# Designing a nanobody against Cas5/CasD

The target is the type I-E CRISPR-associated protein Cas5/CasD from Actinomycetes.

Target sequence: MSVLLLRLAGPLQSWGDSSRFTARRTRNEPTKSGVLGLLAAAQGRRRTDPLEDLAALSFGVRIDQRGRIERDFHTAIRRIEGKRPEPMPLSTRYYLTDALFLVGLSGDGSLLEALHESLLEPAFPLYLGRRSCVPLEPLSLGVDHDIADVESALRAKEWQAAEWYRRQQSREVHLELVLDAHEEAVRETFVETQRDVPRSFDPEHREYGWRSVVRPDPLVVDNPLGRSGADFMAVHGGG

Starting nanobody, numbered sequentially rather than by an antibody scheme: QVQLQESGGGLVQPGGSLRLSCAASGTISNLFSIGWYRQAPGKERELVASIFGYRHIKYAESVEGRFTISRDNVKNTLYLQMNSLKPEDTAMYYCRDYGSNSWGQGTQVTVSS

Structure prediction before any mutation:
């Protein structure tokens, strides 16, 4: 069992449409379908190509730098004879600004090495969601062949947040983990479900399955650059 | 579910050639991430060659330059062309589909004089 780590960093990211059934919950972490779509693009997969090998990978996220959800409006000028022009929004899009996530994928080591190599020389341009969301390098942190699982890999990796972000955080930081659940864990812990296991990216027949998700105890990190406890509420309340 | 059937094994002299085939049937249409493994008596199963997607092909060092993996998506068949065979290549050869994590029953390759 091996683990591929990805570093999803950039000024803008977009993971799913928050206006749907889960829209009232935060959309501040990558979806499995979004990340597997990134990998499929790196490999040059067409939208009708098989996805079962990717979908079988175990998936986990660590939130290293919490982004802020921002809206982007496109407007048009409505002109009515005899009236002042007025803007009309054409569309609304949601983005995470300045987010940084670690993503762990576990499975067959040879498959993961092929995915790592594809990310170094991608067949198609890579985006963190929409085309405006260009990833910062490095995107792939490589494959670890000597680690037990995704959770272990995410807990072992050093905190990736930029210095400016760390200065805004408390002296003790809790890095959230969002992991695929094992069957036994589903029986013993509070479990969410998410509909983001891709079965088809075909525009004429998009299909997604469900996965169970757990949020275990966070990774606790000492932050020597951090602020006093009085500023801690601003980070959580503003999130 | 994918069902995999290997064929083309046999007895061959050192320096000879064999072509293994792995036919896929069932609900899966294209063999997209698939590979060949082998297991010699008393040894663990090891990767021989694999294809991941369109262009990522990996070979074990011991077979690089002698073996060629290829795929025919029309026939849903994976091939392993084995040239310059050595006694060390004697093993049961298995194909694997990574998507379904399915294995074939294997085909025996024996290299001896």
């Amino acid at each position: 069992m091996s683990v591929l780590l990805l570093r999803l960093a950039g000024p803008l990211q977009s993971w799913g449409d928050s206006s749907r059934f889960t829209a009232r919950r935060t959309r501040n972490e990558p979806t499995k379908s979004g990340v597997l779509g990134l990998l499929a693009a790196a490999q040059g997969r067409r939208r009708t190509d098989p996805l079962e090998d990717l979908a079988a990978l175990s998936f986990g996220v660590r939130i290293d730098q919490r982004g802020r959800i921002e809206r982007d409006f496109h407007t048009a000028i409505r002109r009515i004879e005899g009236k002042r022009p007025e803007p009309m929004p054409l569309s609304t899009r949601y983005y995470l600004t300045d987010a940084l996530f670690l993503v762990g994928l576990s499975g067959d080591g040879s498959l993961l090495e092929a995915l790592h190599e594809s990310l170094l020389e991608p067949a198609f341009p890579l985006y963190l969601g929409r085309r405006s969301c260009v990833p910062l390098e490095p995107l792939s942190l490589g494959v670890d062949h000597d680690i037990a699982d995704v959770e272990s890999a995410l807990r072992a990796k050093e905190w990736q947040a930029a210095e400016w972000y760390r200065r805004q955080q408390s002296r003790e930081v809790h890095l959230e983990l969002v992991l695929d659940a094992h069957e036994e864990a589903v029986r013993e812990t509070f479990v969410e479900t998410q509909r983001d296991v891709p079965r088809s990216f075909d525009p004429e027949h998009r299909e997604y399955g469900w996965r169970s998700v757990v949020r275990p105890d966070p990774l606790v990190v000492d932050n020597p650059l951090g602020r006093s406890g009085a500023d801690f509420m601003a980070v959580h309340g503003g999130g | 579910q994918v069902q995999l059937q290997e064929s083309g094994g046999g007895l061959v002299q050192p320096g000879g050639s064999l072509r293994l085939s792995c036919a896929a049937s069932g609900t899966i249409s294209n063999l997209f991430s698939i590979g060949w493994y082998r297991q010699a008596p008393g040894k663990e199963r090891e990767l021989v060659a694999s294809i991941f997607g369109y262009r990522h092909i990996k070979y074990a060092e011991s077979v690089e330059g002698r073996f060629t993996i290829s795929r025919d998506n029309v026939k849903n068949t994976l091939y392993l062309q084995m040239n310059s065979l050595k006694p060390e290549d004697t093993a049961m050869y298995y194909c694997r589909d990574y998507g379904s994590n399915s294995w074939g029953q294997g085909t025996q390759v024996t290299v001896s004089s």

Every structure and binding effect described here is computed, not measured.

## Round 1

What happens when the nanobody has threonine in place of Ile28, arginine in place of Tyr54 and isoleucine in place of Gly99? Ile28 rests against target Glu52, while Gly99 only grazes target Glu52 and Asp53. Tyr54 lies against target Gly44 and Asp49 and hydrogen-bonds to Arg46 and Asp49.

Predicted binding is greatly reduced, so the starting design remains the parent. No reliable complex emerges. Arginine may be repelled by target Arg45 and Arg46.

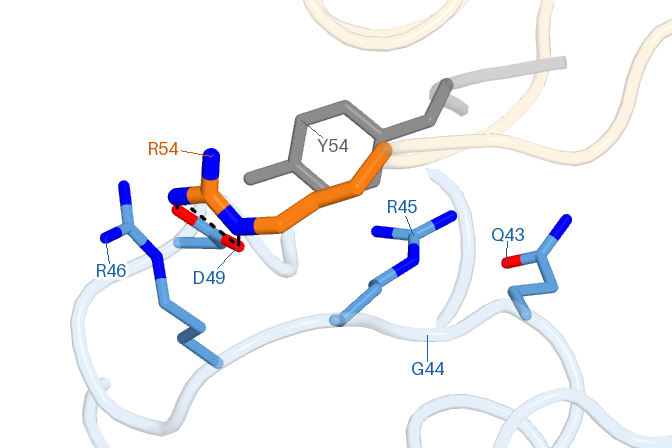
Arginine (orange) in place of Tyr54 (gray), with target residues including Gly44, Arg46 and Asp49 in blue. Dashes in these pictures mark polar contacts in a single prediction; the description keeps to bonds found in a majority of the models.

## Round 2

How does histidine in place of each of Phe52, Arg96 and Tyr98 fare? Phe52 sits against the target's helical Ser110, Leu111 and Ala114. Arg96 forms a salt bridge with target Asp108, which Tyr98 also touches.

This variant is a far poorer predicted binder, with no dependable placement. Histidine is polar and mostly uncharged, so it probably replaces neither the hydrophobic contact nor the salt bridge.

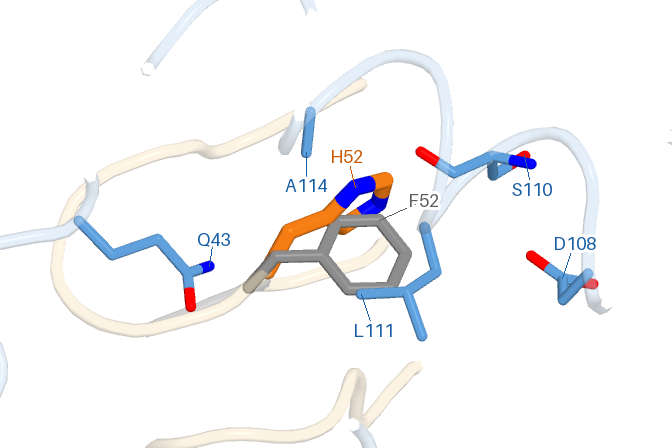
Histidine in place of Phe52, overlaid on the parent's pose near target Ser110, Leu111 and Ala114.

## Round 3

What about threonine in place of Ile28, aspartate in place of Ser33 and isoleucine in place of Gly99? Ile28 touches target Glu52, Ser33 hydrogen-bonds to target Asp53, and Gly99 hardly reaches either.

Predicted binding is greatly improved, and this design becomes the parent. Ile99 nestles against target Pro50, Glu52 and Asp53. Asp33 gains a salt bridge to target Arg45, though it lies against the like-charged Asp53, and Thr28 makes no lasting contact. The added packing and the salt bridge may both help. Round 1 shared Thr28 and Ile99, so the contrast lies in positions 33 and 54.

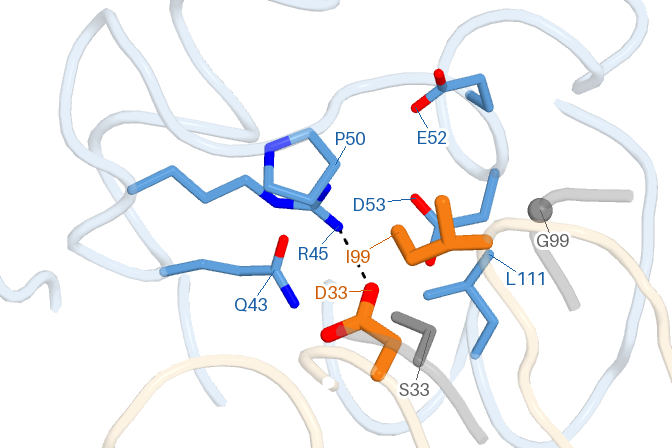
Aspartate in place of Ser33 and isoleucine in place of Gly99, with target Arg45, Pro50, Glu52 and Asp53.

## Round 4

What follows from arginine in place of Tyr54 and glycine in place of Ile99? Tyr54 touches target Gly44 and hydrogen-bonds to Asp49, while Ile99 covers target Pro50, Glu52 and Asp53.

The variant is predicted to bind much more weakly and is dropped. Its position on the target is uncertain, but glycine presumably gives up the isoleucine's packing, and arginine again brings positive charge toward a loop carrying arginines.

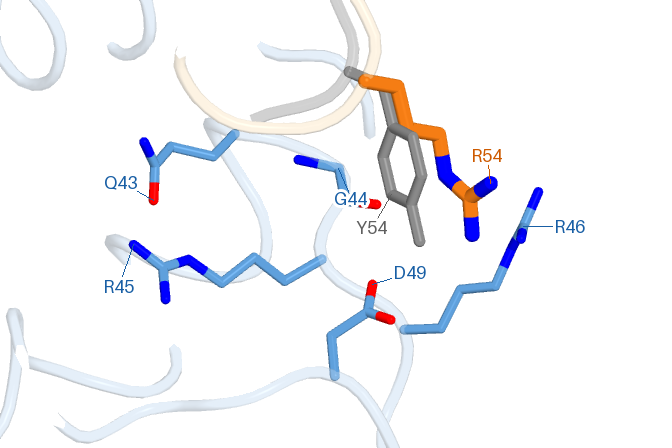
Arginine in place of Tyr54, superimposed on the parent's pose beside target Gly44, Arg45, Arg46 and Asp49.

## Round 5

What do arginine in place of Phe52, tryptophan in place of Arg55 and arginine in place of Tyr98 do together? Phe52 meets the target helix around Leu111, and Tyr98 meets target Asp108. Arg55 hydrogen-bonds to the backbone of target Glu121 and touches Ala123.

Predicted binding is sharply reduced, and no clear binding mode remains. Although the target has acidic residues nearby, a charge at position 52 probably suits its nonpolar Leu111 and Ala114 poorly.

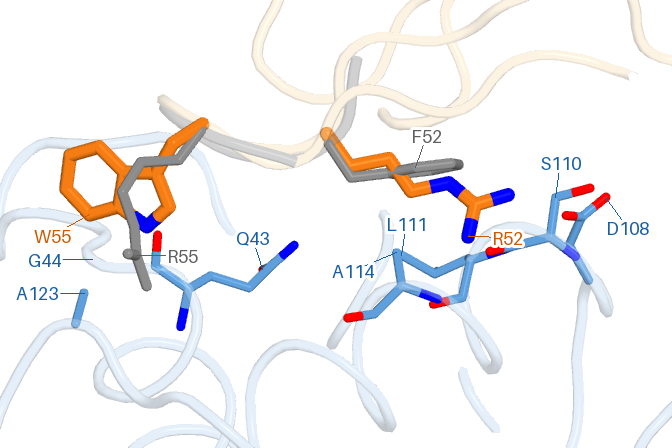
Arginine in place of Phe52 and tryptophan in place of Arg55, overlaid on the parent's pose with target Leu111, Ala114 and Ala123.

## Round 6

How does the parent respond to aspartate in place of Tyr54, lysine in place of His56 and histidine in place of Arg96? Tyr54 hydrogen-bonds to target Asp49, His56 leans on target Ala114 and Glu117, and Arg96 pairs with target Asp108.

The result is predicted to bind far worse, and its contacts cannot be trusted. Aspartate may repel target Asp49, while histidine likely forfeits the salt bridge.

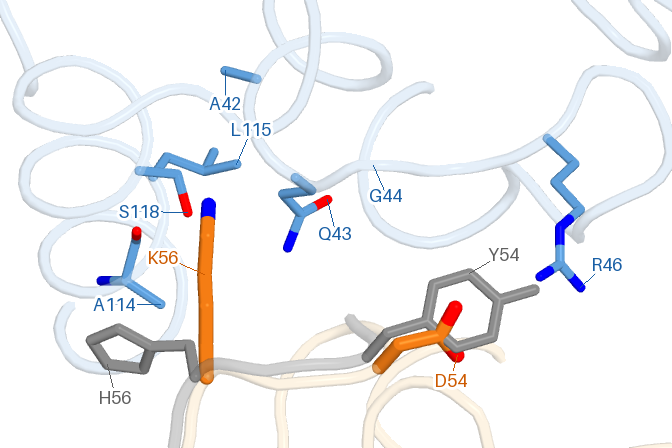
Aspartate in place of Tyr54 and lysine in place of His56, set on the parent's pose near target Gly44, Arg46 and Ala114.

## Round 7

What is the effect of glycine in place of Phe52 and tryptophan in place of Tyr54? The first ring faces target Ser110, Leu111 and Ala114, and the second faces target Gly44 and Asp49.

The pair gives a much poorer predicted binder with no settled orientation. Glycine probably leaves the helix uncovered, and tryptophan may not reproduce tyrosine's hydrogen bond. Either could account for the loss.

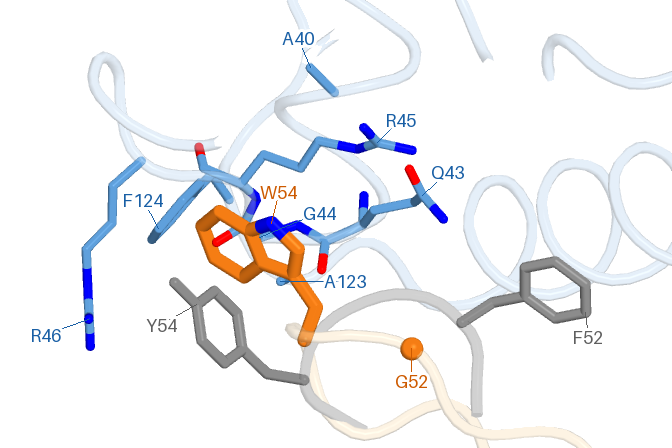
Glycine in place of Phe52 and tryptophan in place of Tyr54, overlaid on the parent's pose with target Gln43, Gly44 and Arg46.

## Round 8

Where do tryptophan in place of both Phe32 and Asp33, and arginine in place of Ile99, lead? Phe32 lies against target Arg45, Asp49 and Pro50. Asp33 pairs with target Arg45, and Ile99 contacts target Pro50, Glu52 and Asp53.

Predicted binding is heavily reduced, without a credible model of the complex. Three larger side chains may simply crowd this stretch of the target.

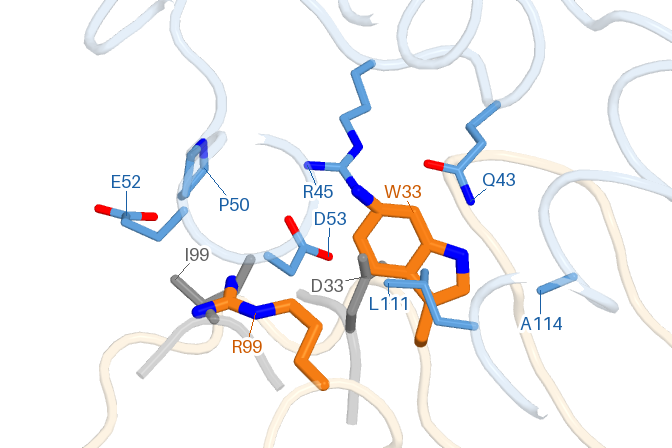
Tryptophan in place of Asp33 and arginine in place of Ile99, with target Arg45, Pro50, Glu52 and Asp53.

## Round 9

What if the nanobody has glycine in place of Phe32, glutamate in place of Asp33 and asparagine in place of Arg96? Phe32 covers the target loop around Pro50, while Asp33 and Arg96 form salt bridges with target Arg45 and Asp108, respectively.

It is predicted to bind far more weakly and cannot be placed reliably. Glutamate keeps its position's charge, but the other substitutions likely remove both loop packing and an ion pair.

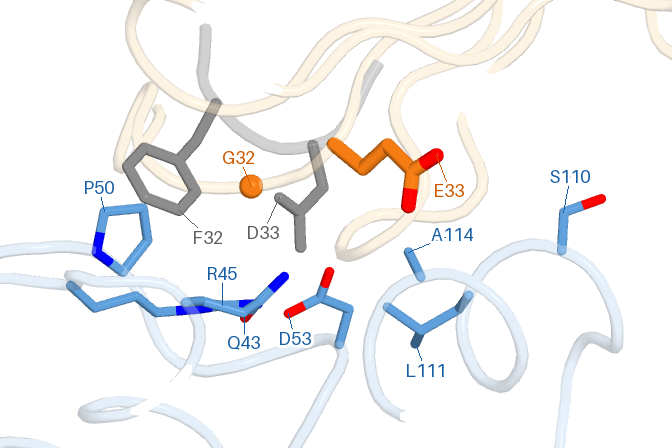
Glycine in place of Phe32 and glutamate in place of Asp33, superimposed on the parent's pose near target Arg45, Pro50 and Asp53.

## Round 10

How do leucine in place of Tyr54, aspartate in place of Tyr98 and valine in place of Ile99 perform? Tyr54 contacts target Gly44 and Asp49, Tyr98 target Asp108, and Ile99 target Pro50, Glu52 and Asp53.

A far poorer predicted binder results, with its interface unresolved. Leucine's side chain cannot hydrogen-bond, aspartate may repel target Asp108, and valine has less reach, so any of them could contribute.

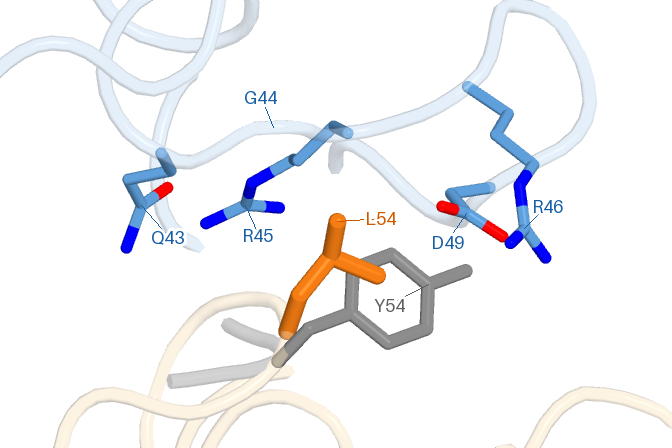
Leucine in place of Tyr54, overlaid on the parent's pose beside target Gly44, Arg46 and Asp49.

## Round 11

What comes of leucine in place of Phe32 and serine in place of Asp33? Phe32 rests on target Arg45, Asp49 and Pro50. Asp33 pairs with target Arg45 while sitting close to Asp53.

This design is predicted to bind more tightly and becomes the parent. Leu32 touches the same residues as the phenylalanine did, so an aromatic ring seems unnecessary there. Ser33 gives up the salt bridge and regains its hydrogen bond to target Asp53. Relief of charge repulsion may explain the gain, though leucine could also fit better.

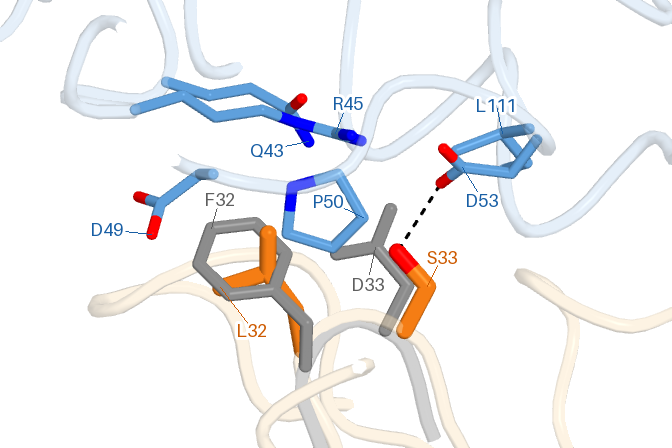
Leucine in place of Phe32 and serine in place of Asp33, with target Arg45, Asp49, Pro50 and Asp53.

## Round 12

What happens with valine in place of Phe52 and histidine in place of both Lys58 and Tyr98? Phe52 sits on the target helix around Leu111, Lys58 only brushes target Glu113 and Glu117, and Tyr98 lies against target Asp108.

Predicted binding is much reduced, and the parent is kept. No firm arrangement is found, but the smaller residues at 52 and 98 may cover too little of the target.

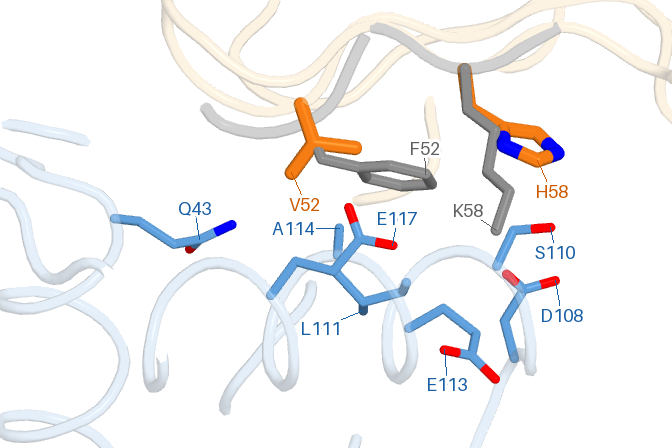
Valine in place of Phe52 and histidine in place of Lys58, set on the parent's pose with target Leu111, Glu113, Ala114 and Glu117.

## Round 13

How about arginine in place of Ser29, glutamate in place of Ser33 and aspartate in place of Tyr98? Ser29 skims target Pro50, Ser33 hydrogen-bonds to target Asp53, and Tyr98 touches target Asp108.

This combination is predicted to bind much worse, leaving its geometry in doubt. The new acids may be repelled by target Asp53 and Asp108. An earlier parent tolerated aspartate at 33, however, so charge at that position is unlikely to be the whole explanation.

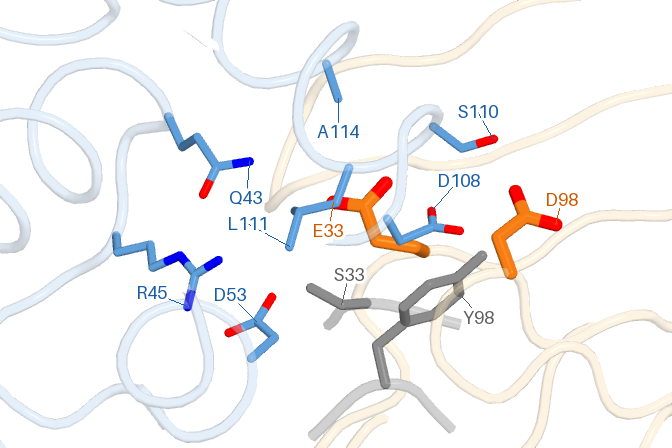
Glutamate in place of Ser33 and aspartate in place of Tyr98, with target Arg45, Asp53 and Asp108.

## Round 14

What do threonine in place of Ser33, tyrosine in place of Phe52 and leucine in place of Lys58 bring? Ser33 hydrogen-bonds to target Asp53, Phe52 meets target Ser110, Leu111 and Ala114, and Lys58 lightly touches target Glu113 and Glu117.

The variant is predicted to bind far more weakly and is set aside. There are no dependable contacts to explain why. An extra methyl or hydroxyl group may not fit, or the lysine's attraction to the glutamates may matter.

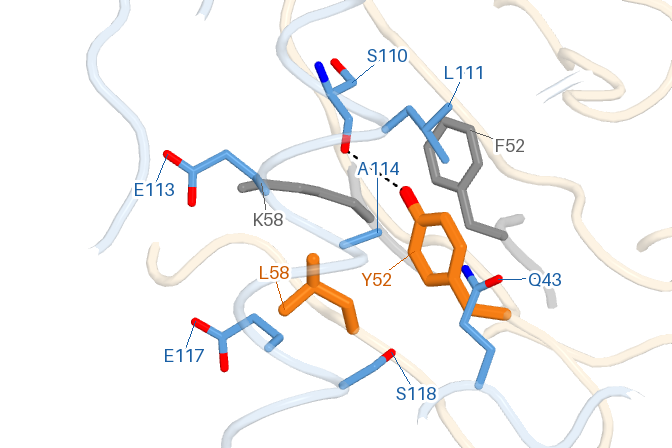
Tyrosine in place of Phe52 and leucine in place of Lys58, with target Leu111, Glu113, Ala114 and Glu117.

## What the predictions favor

The best design comes from round 11: QVQLQESGGGLVQPGGSLRLSCAASGTTSNLLSIGWYRQAPGKERELVASIFGYRHIKYAESVEGRFTISRDNVKNTLYLQMNSLKPEDTAMYYCRDYISNSWGQGTQVTVSS

It carries threonine in place of Ile28, leucine in place of Phe32 and isoleucine in place of Gly99. It is predicted to bind far better than the starting nanobody, and its interface is modelled with confidence.

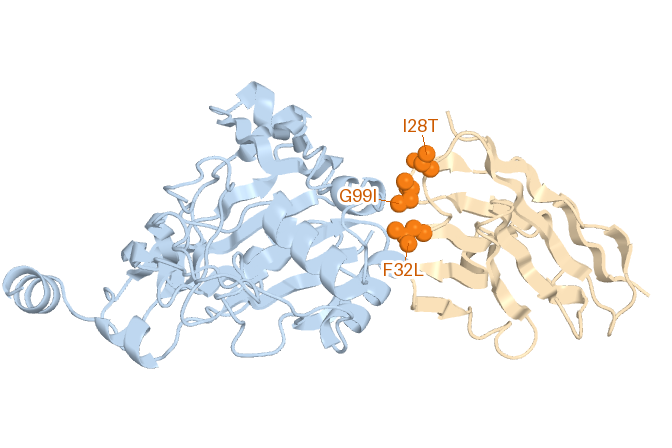
The final complex, with the target pale blue, the nanobody pale orange and the side chains that differ from the start as orange spheres.

Along the target's stretch from Gly44 to Asp53, the predictions favor aliphatic packing and neutral hydrogen-bonding groups. The binder's Leu32 and Ile99 both meet target Pro50, while Ser33 and Tyr54 hydrogen-bond to target Asp53 and Asp49, respectively.

On the target helix from Ser110 to Glu117, they favor rings, with binder Phe52 against Leu111 and Ala114 and binder His56 against Ala114 and Glu117. Target Asp108 is met by the positive charge of binder Arg96 and the packing of Tyr98. Binder Arg55 donates hydrogen bonds to the backbone of target Ala42 and Glu121.

Because substitutions always came in groups, the case for any single residue is an inference. Still, every variant that changed the binder's Phe52, Tyr54, Arg96 or Tyr98 is predicted to bind far worse. The predictions favor keeping those four, along with a hydrophobic residue at 32, a small polar one at 33 and isoleucine at 99. They argue against cutting packing side chains down to glycine, crowding the surface around target Pro50, or placing acids beside target Asp49 and Asp108.